The starting design was a 69-residue minibinder that could not be placed reliably on its target, conjugal transfer protein TraO from Chryseobacterium. All structures, and every verdict on how a mutation affected binding, came from computation rather than measurement.

Target sequence: MNKKLIYMIVLLLLSLTVRAQRMLPKQKGIEANFGLLFTSDSQYYFVNTGIIIHTKKGNYHSYTLEYSRDNIPYRNTEIRIESYTAEAGYSLNLIANRTRNLMINSSLSATAGYEEINKGELLLYDGARLINQSSFVYGVSGKLSMEIYLSDRIVLLTSGKLQHLWNTSLSPLRCSVGIGIRFNL

Starting binder sequence: DEELRKRVKKGYIVIPFEDGVEVLYKGKSAVYYFGDDDDEFYYEDYDDVPEEAKEYVRELARVAKRLRQ

A model of the two together, with the target as the first chain:
């Protein structure tokens, strides 16, 4: 019997089991994060919520909805720029301690959403007119996160995210840091 | 206004008004007042505008002035 044939049969059988596991849901979690965007002098913050679907050994699929708000000073008022985005990506465990209650993950995600300029209004309080328009935005994100298991079900999150957006009125490169909590179901 | 809009670069918020244009970039603002002809501009807060932006913002103001004639 050819050894290579036996290995191929074993790999084929293993791939079938992996495929069946992929069709079934694995442990899920719900998370929420809050943080700050690091840009110029404006006030940026974000909140997001999402689900994760664990795959193996600290890796997971991630699906989130995010709201961010930037208030840009304009004389005696602010021009509000808001983003409503969805992200989908995959997180890889890079480092874990022996008890696996402290993990560092890196993720890559695709982002799409809508950027709303000044609540959709072009006229400012002084009669001036804003040229920038609300638009669809899309891009990619990379995230580095530290995940601390406080219990089997509660995870404390801290993260930094670097994002590149196309079709935005703001700077296309964005950096943010945040904290959050995940509840594993 | 479409002509000006297509010249807006990423990261710039552009606000034309009757006598000029205001531009916001990286948390700084500059107000460029229109002069008597196409080559005359009166600048406010010029030193607050980052150097990488000054030439672009100046050219944007010229376009805004021409469109308001």
């Amino acid at each position: 019997m050819n050894k290579k044939l036996i290995y191929m049969i074993v790999l084929l059988l293993l791939s079938l089991t992996v495929r069946a596991q992929r069709m079934l849901p694995k442990q899920k979690g719900i998370e929420a994060n809050f943080g700050l965007l690091f840009t110029s002098d404006s006030q940026y913050y974000f909140v997001n919520t999402g689900i994760i679907i664990h795959t193996k050994k600290g890796n997971y699929h991630s699906y989130t909805l995010e709201y961010s708000r930037d208030n840009i000073p304009y004389r005696n008022t602010e021009i509000r720029i808001e983003s409503y985005t969805a992200e989908a990506g995959y997180s890889l465990n890079l480092i874990a301690n022996r008890t696996r209650n402290l993990m560092i993950n890196s993720s890559l995600s695709a982002t799409a959403g809508y950027e709303e300029i000044n609540k959709g209004e072009l006229l400012l309080y002084d009669g001036a007119r804003l040229i920038n328009q609300s638009s669809f935005v899309y891009g990619v994100s990379g995230k580095l996160s530290m995940e601390i298991y406080l219990s089997d079900r509660i995870v404390l999150l801290t993260s930094g995210k670097l994002q590149h957006l196309w079709n935005t009125s703001l700077s296309p490169l964005r950096c943010s840091v945040g904290i959050g909590i995940r509840f594993n179901l | 206004d479409e002509e000006l809009r297509k010249r807006v670069k990423k990261g710039y918020i552009v606000i034309p008004f009757e006598d000029g244009v205001e531009v916001l970039y990286k948390g700084k603002s500059a107000v460029y007042y229109f002069g008597d002809d196409d080559d005359e501009f009166y600048y406010e807060d010029y030193d607050d505008v980052p150097e990488e932006a000054k030439e672009y913002v100046r050219e944007l103001a010229r376009v805004a002035k021409r469109l308001r004639q």

Each trial mutated the best binder so far, called the parent, and was compared with it. Residues belong to the binder unless marked as the target's.

## Trial 1: K10N

Lys10, in a loop, had no dependable contacts in the starting design. With K10N, predicted affinity was higher, and this variant became the parent. Asn10 made a backbone-to-backbone hydrogen bond with target Thr168 and rested against target Pro172. Asparagine suits many turn shapes, which may have helped the loop present its backbone.

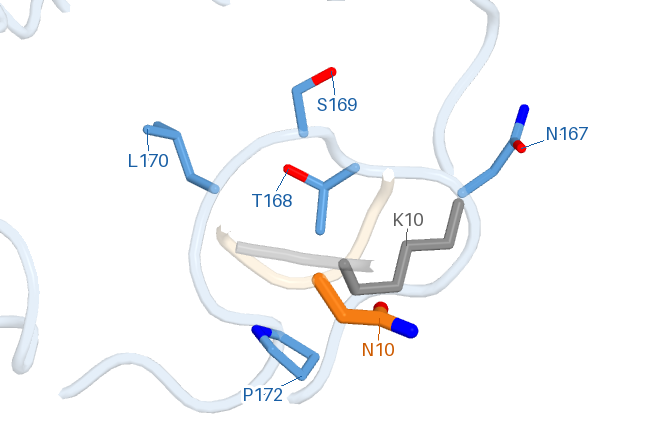
K10N, with the old side chain in gray, the new one in orange, and target residues including Thr168 and Pro172 in blue. In every panel, a dashed line is a polar contact in that particular model; some don't hold up in repeat predictions, and the text doesn't count them.

## Trial 2: L4M+K9Y+N10E

Leu4, in the first helix, touched target Ile131. Loop residue Lys9 hydrogen-bonded to target Ser135 and the backbone of target Asn167, while Asn10 held target Thr168 and Pro172. L4M+K9Y+N10E gave much lower predicted affinity, and the binder lost its defined position. Disrupting the loop's hydrogen bonds was a plausible cause, though no mutation was tested separately.

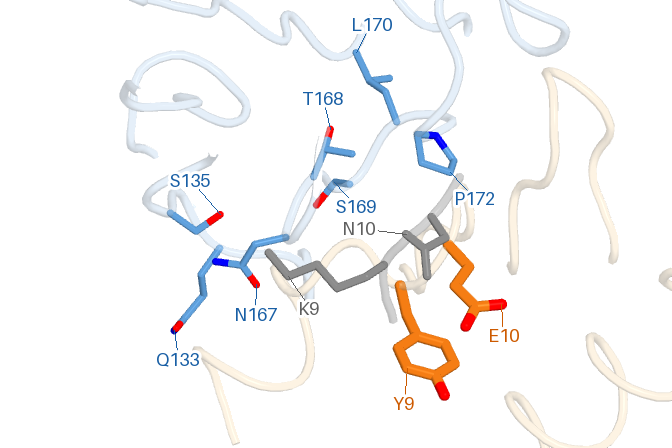
K9Y and N10E overlaid on the parent's pose, near target Ser135, Asn167, Thr168 and Pro172.

## Trial 3: N10H

N10H replaced the asparagine beside target Thr168 and Pro172. Predicted affinity was essentially unchanged, so the parent stayed. His10 kept both partners and added target Asn167. Elsewhere, Asp1 and Arg5 gained contact with target Ile131, while Val8 and Lys9 lost packing, so gains and losses may have cancelled.

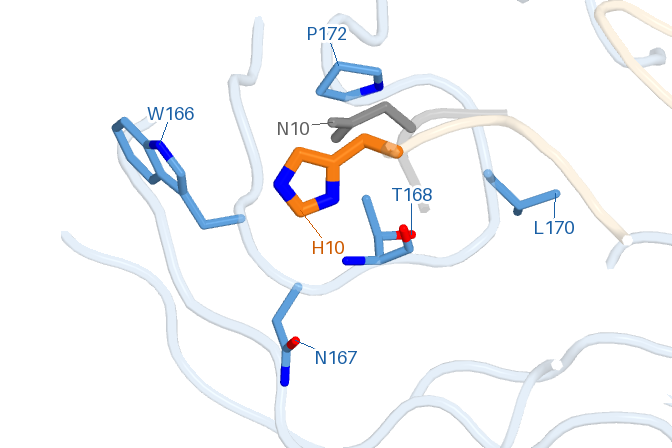
N10H beside target Asn167, Thr168 and Pro172.

## Trial 4: I13N

Ile13, in the first strand, lay against target Ile72 and Asn132. Changing it to asparagine left predicted affinity far lower, with no reliable binding mode. A polar amide was probably a poor substitute for a branched hydrocarbon that favors strands and packs well against isoleucine.

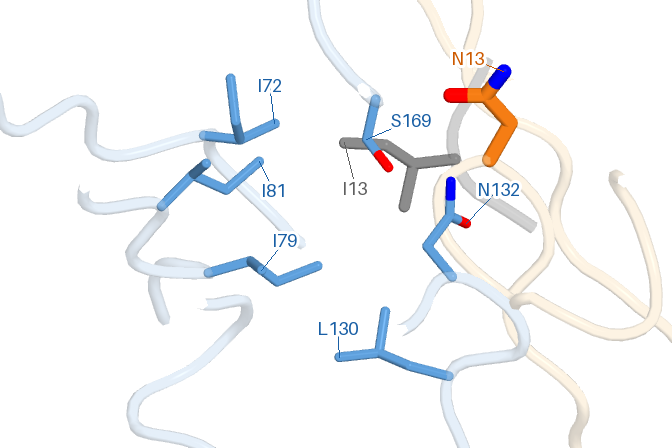
I13N overlaid on the parent's pose, near target Ile72, Ile79, Leu130 and Asn132.

## Trial 5: V8A

V8A trimmed a loop side chain that touched target Ile131 and Asn132. Predicted affinity came out higher, and the mutation was kept. The Ala8 backbone hydrogen-bonded to target Asn132, and Arg5 gained contact with target Ile131. The smaller side chain may have let the loop settle closer.

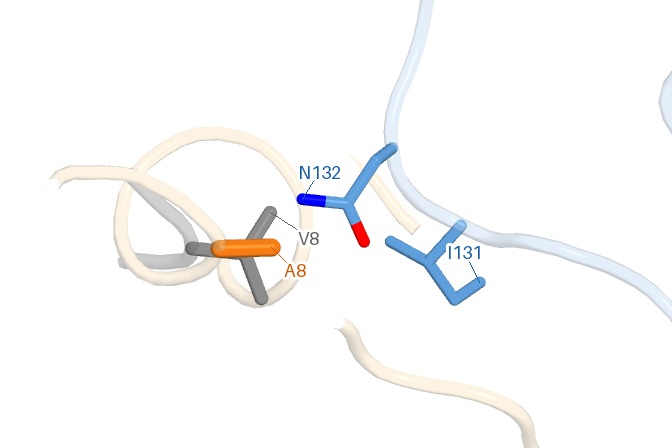
V8A next to target Ile131 and Asn132.

## Trial 6: G11L

Gly11, in the same loop, formed backbone hydrogen bonds with the main chain of target Ser169 and Leu170. Leucine here made predicted affinity much lower, and the binder no longer docked convincingly. This close approach probably needed glycine's small size or its unusual backbone angles.

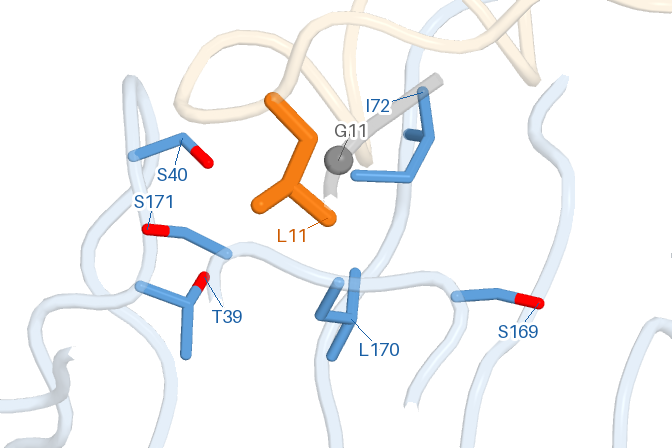
G11L near target Ser169, Leu170 and Ser171.

## Trial 7: A53V

Ala53 sat in the second helix without any lasting target contact. A53V had lower predicted affinity and was dropped. Val53 also stayed off the target, and Ala8 gained packing against target Asn132, so the contacts did not explain the decline. Valine, being branched near the backbone, may have suited the helix less well.

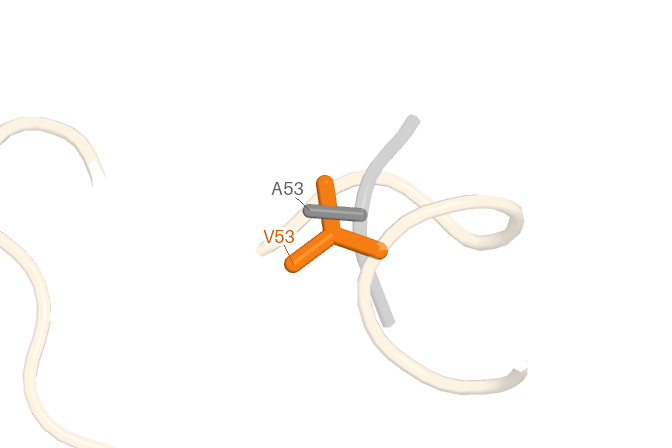
A53V, with no target residue close enough to draw.

## Trial 8: I13Q

In the current parent, Ile13 touched target Asn132 and Ser169. Predicted affinity was far lower with glutamine, and no dependable pose emerged. Amides of two lengths had now fared alike, suggesting that this strand position needed a nonpolar side chain despite having some polar neighbors.

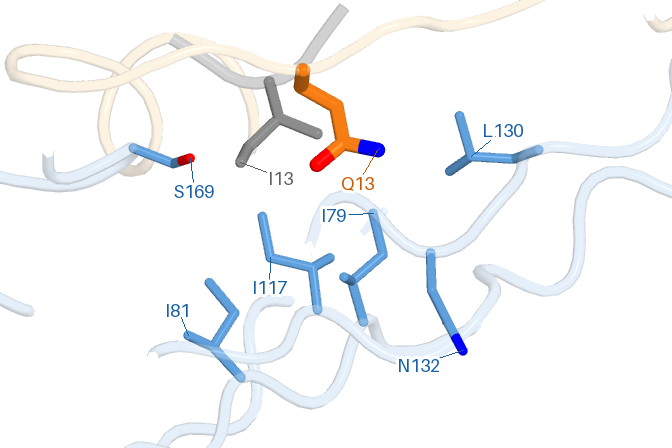
I13Q among target Ile79, Ile81, Leu130, Asn132 and Ser169.

## Trial 9: N10H

N10H was made again, now alongside Ala8, with Asn10 still contacting target Thr168 and Pro172. This time predicted affinity was much lower, and the binder's placement became uncertain. Only V8A distinguished this variant from that of trial 3, so the Ala8 loop may have sat in a way that left less room for a ring.

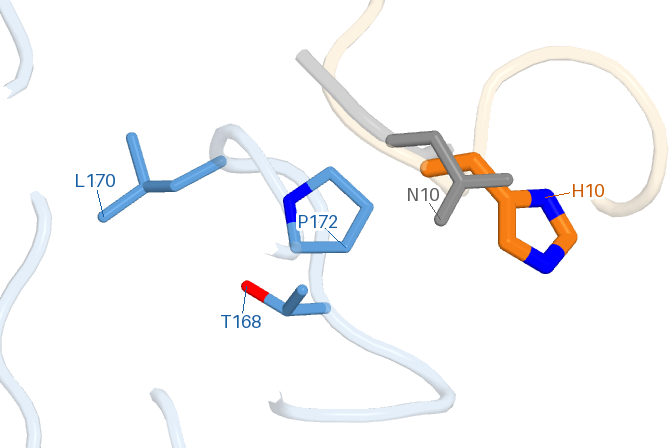
N10H near target Thr168, Leu170 and Pro172.

## Trial 10: R5K+P16N+L60I

Arg5, in the first helix, touched target Ile131 and Gln133. Pro16, in the first strand, paired its backbone with target Arg129 and touched target Ile131, while Leu60, in the second helix, had no persistent target contact. R5K+P16N+L60I gave much higher predicted affinity and became the parent.

Lys5 retained only target Gln133, Asn16 kept proline's contacts, and Ile60 remained off the interface. Ala8 gained packing against target Ile131 and Asn132, while Ile15 lost target Leu130 and Lys26 lost target Ser40. Removing proline, which lacks a backbone NH, may have made the strand more regular, but the gain could not be assigned to one mutation.

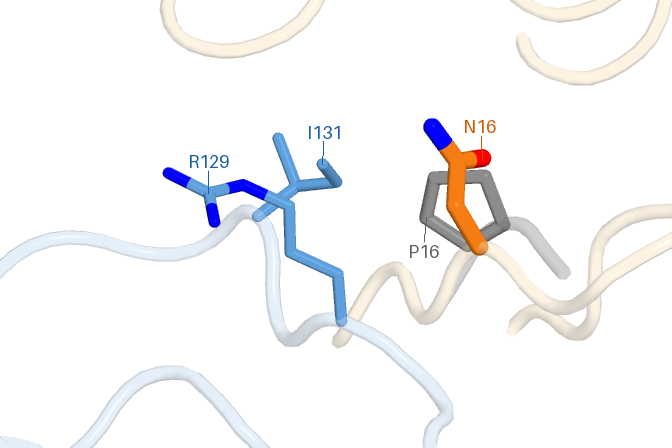
P16N alongside target Arg129 and Ile131.

## Trial 11: L4Y+Y12M+L24R

Leu4 touched target Ile131, the loop backbone at Tyr12 hydrogen-bonded to target Asn132, and Leu24, in the second strand, lay against target Tyr74. Predicted affinity was far lower for L4Y+Y12M+L24R. Tyr4 and Met12 preserved the old contacts, while Arg24 left target Tyr74 for target Ile72, Pro73 and a salt bridge with target Asp41. That exchange may have been costly, although the other mutations could have contributed.

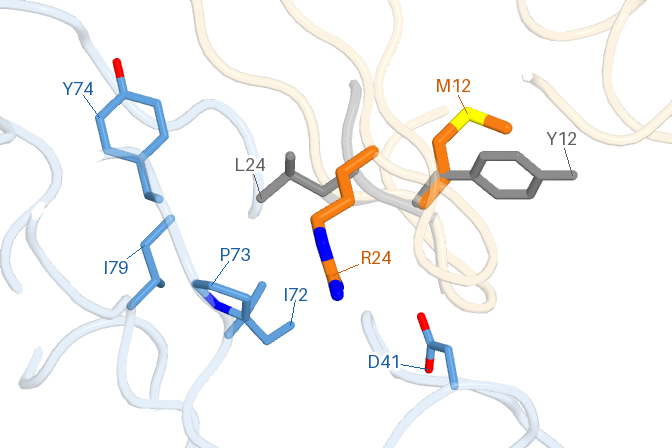
L24R and Y12M with target Asp41, Ile72, Pro73 and Tyr74.

## Trial 12: G11H

G11H added a side chain where the binder's backbone paired with target Ser169 and Leu170. The result was much lower predicted affinity and no trustworthy pose. A polar ring did no better than leucine, which pointed to crowding or backbone strain.

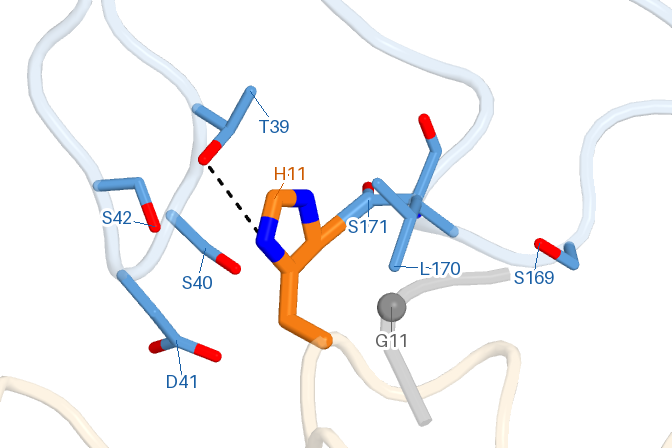
G11H near target Ser40, Ser169 and Leu170.

## Trial 13: K5L

Lys5 reached from the first helix to target Gln133. K5L left predicted affinity about the same and was not adopted. Leu5 touched both target Ile131 and Gln133, as arginine had earlier. Neither a positive charge nor the extra contact seemed decisive here.

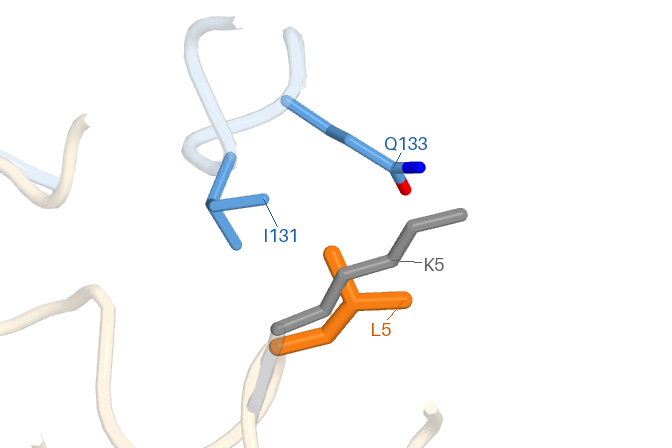
K5L beside target Ile131 and Gln133.

## Trial 14: K9R+Y12E+N16E

Lys9 touched target Asn167, Tyr12 bonded through its backbone to target Asn132, and Asn16 lay along target Arg129 and Ile131. With K9R+Y12E+N16E, predicted affinity was far lower, and the binder could not be placed with confidence. The added carboxylates may have been costly to shield from water, or Glu12 may have been repelled by target Asp41, but the individual effects were unresolved.

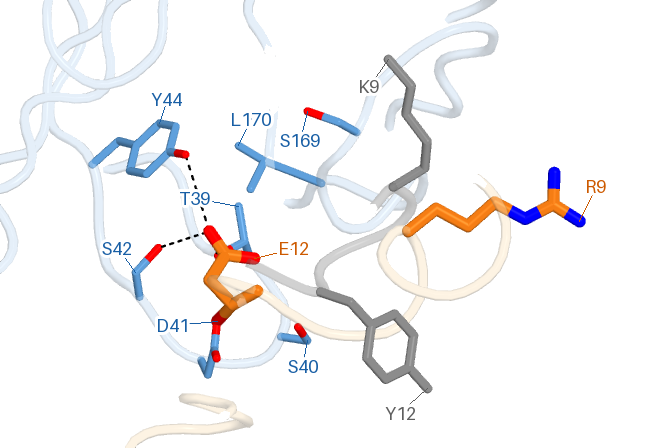
K9R and Y12E with target Asp41, Tyr44, Ser169 and Leu170.

## Trial 15: D1W

Asp1, at the binder's N-terminus, had no consistent target partner. Substituting tryptophan gave much lower predicted affinity. Trp1 reached target Ile131 and Ile13 regained target Ile72, so the contacts offered no explanation. Aspartate often stabilizes the start of a helix, and that support may have been lost.

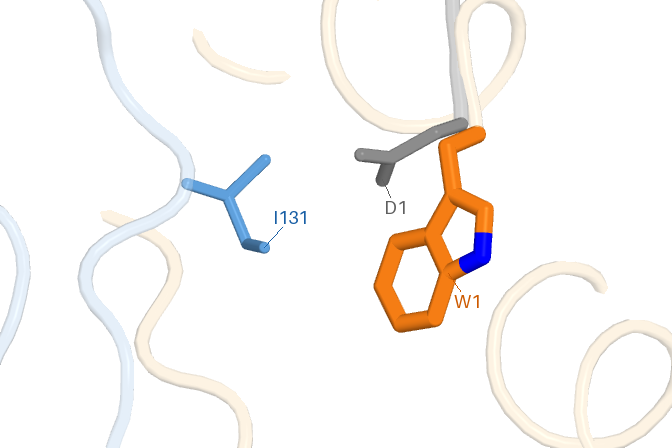
D1W next to target Ile131.

## Trial 16: L24F

L24F enlarged the second-strand side chain that rested on target Tyr74. Predicted affinity was far lower than the parent's. Phe24 still touched that tyrosine, but Glu22 no longer did. The rigid ring may have disturbed how the two binder residues fitted around it.

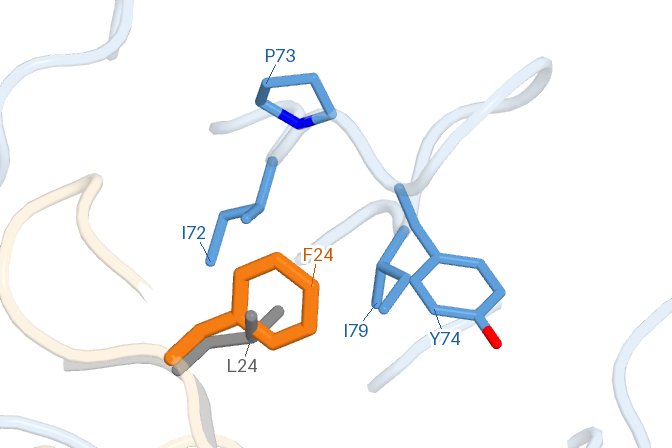
L24F near target Ile72, Pro73, Tyr74 and Ile79.

## Trial 17: L24R

Leu24, the partner of target Tyr74, was changed to arginine with no accompanying mutations. The variant had much lower predicted affinity and no well-defined pose. A long, charged side chain apparently suited this nonpolar patch poorly, and it could have been enough to account for trial 11.

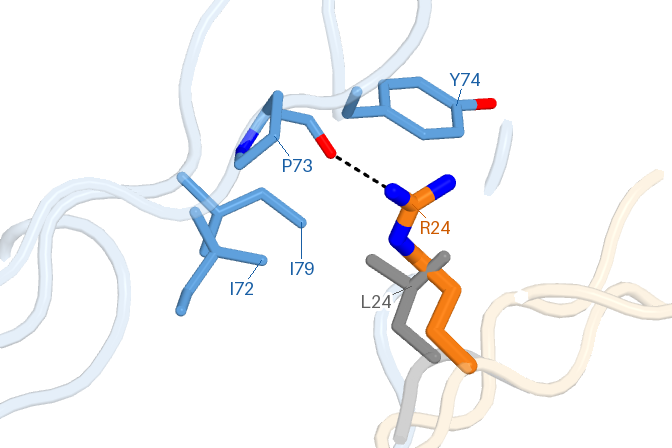
L24R near target Ile72, Pro73, Tyr74 and Ile79.

## Trial 18: N10F+I15L+E22V

Asn10 contacted target Thr168 and Pro172, and Ile15, in the first strand, nestled against target Tyr74, Ile79 and Leu124. Glu22, in the second strand, touched target Tyr74 and formed a salt bridge with target Arg75. N10F+I15L+E22V sent predicted affinity far lower, leaving no reliable placement. Loop crowding, altered packing and the loss of the salt bridge were all plausible causes that this trial could not separate.

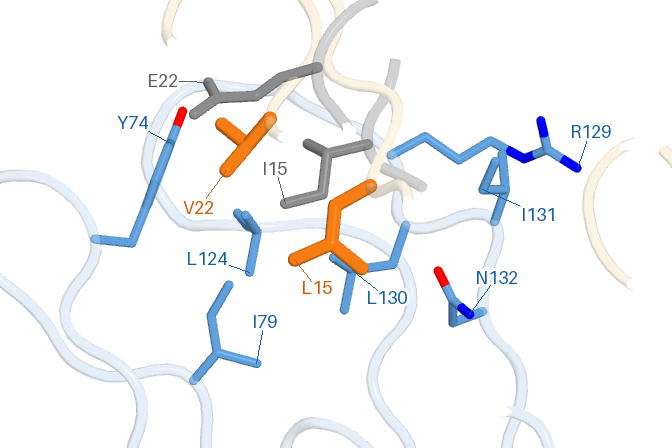
I15L and E22V with target Tyr74, Ile79 and Leu124.

## The final design

The best design came from trial 10 and carried R5K+V8A+K10N+P16N+L60I. Its predicted affinity was much higher than the starting design's, and its interface was modelled with confidence.

Final binder sequence: DEELKKRAKNGYIVINFEDGVEVLYKGKSAVYYFGDDDDEFYYEDYDDVPEEAKEYVREIARVAKRLRQ

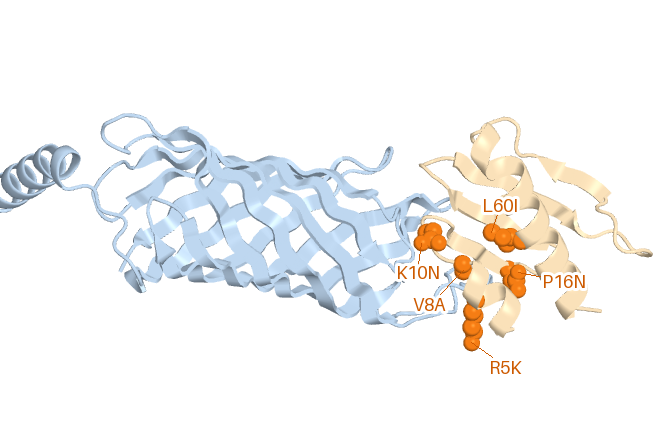
The final complex, with the target in pale blue, the binder in pale orange, and side chains that differ from the start as orange spheres.

## What the predictions favored

The predictions favored a binder that laid its backbone against TraO. Asn10 and Gly11 paired with target Thr168 through Leu170, Val14 and Asn16 paired with target Ile131 and Arg129, and the backbone at positions 8, 12 and 14 bonded to target Asn132. The preferred loop residues were compact: alanine at 8, asparagine at 10 and glycine at 11.

Aliphatic side chains supplied much of the packing. Isoleucine was favored over amides at 13, and leucine over phenylalanine or arginine at 24, against target Tyr74. Leu4 on target Ile131, Ile15 on the patch around target Ile79, and the salt bridge from Glu22 to target Arg75 also featured, though none was tested alone. Position 5 accepted either lysine or leucine.

The predictions disfavored bulk at 11, polarity at 13, larger residues at 24, and histidine at 10 once Ala8 was present. They also went against tryptophan at 1 and valine at 53, both of which brought extra contacts to the interface yet gave lower predicted affinity.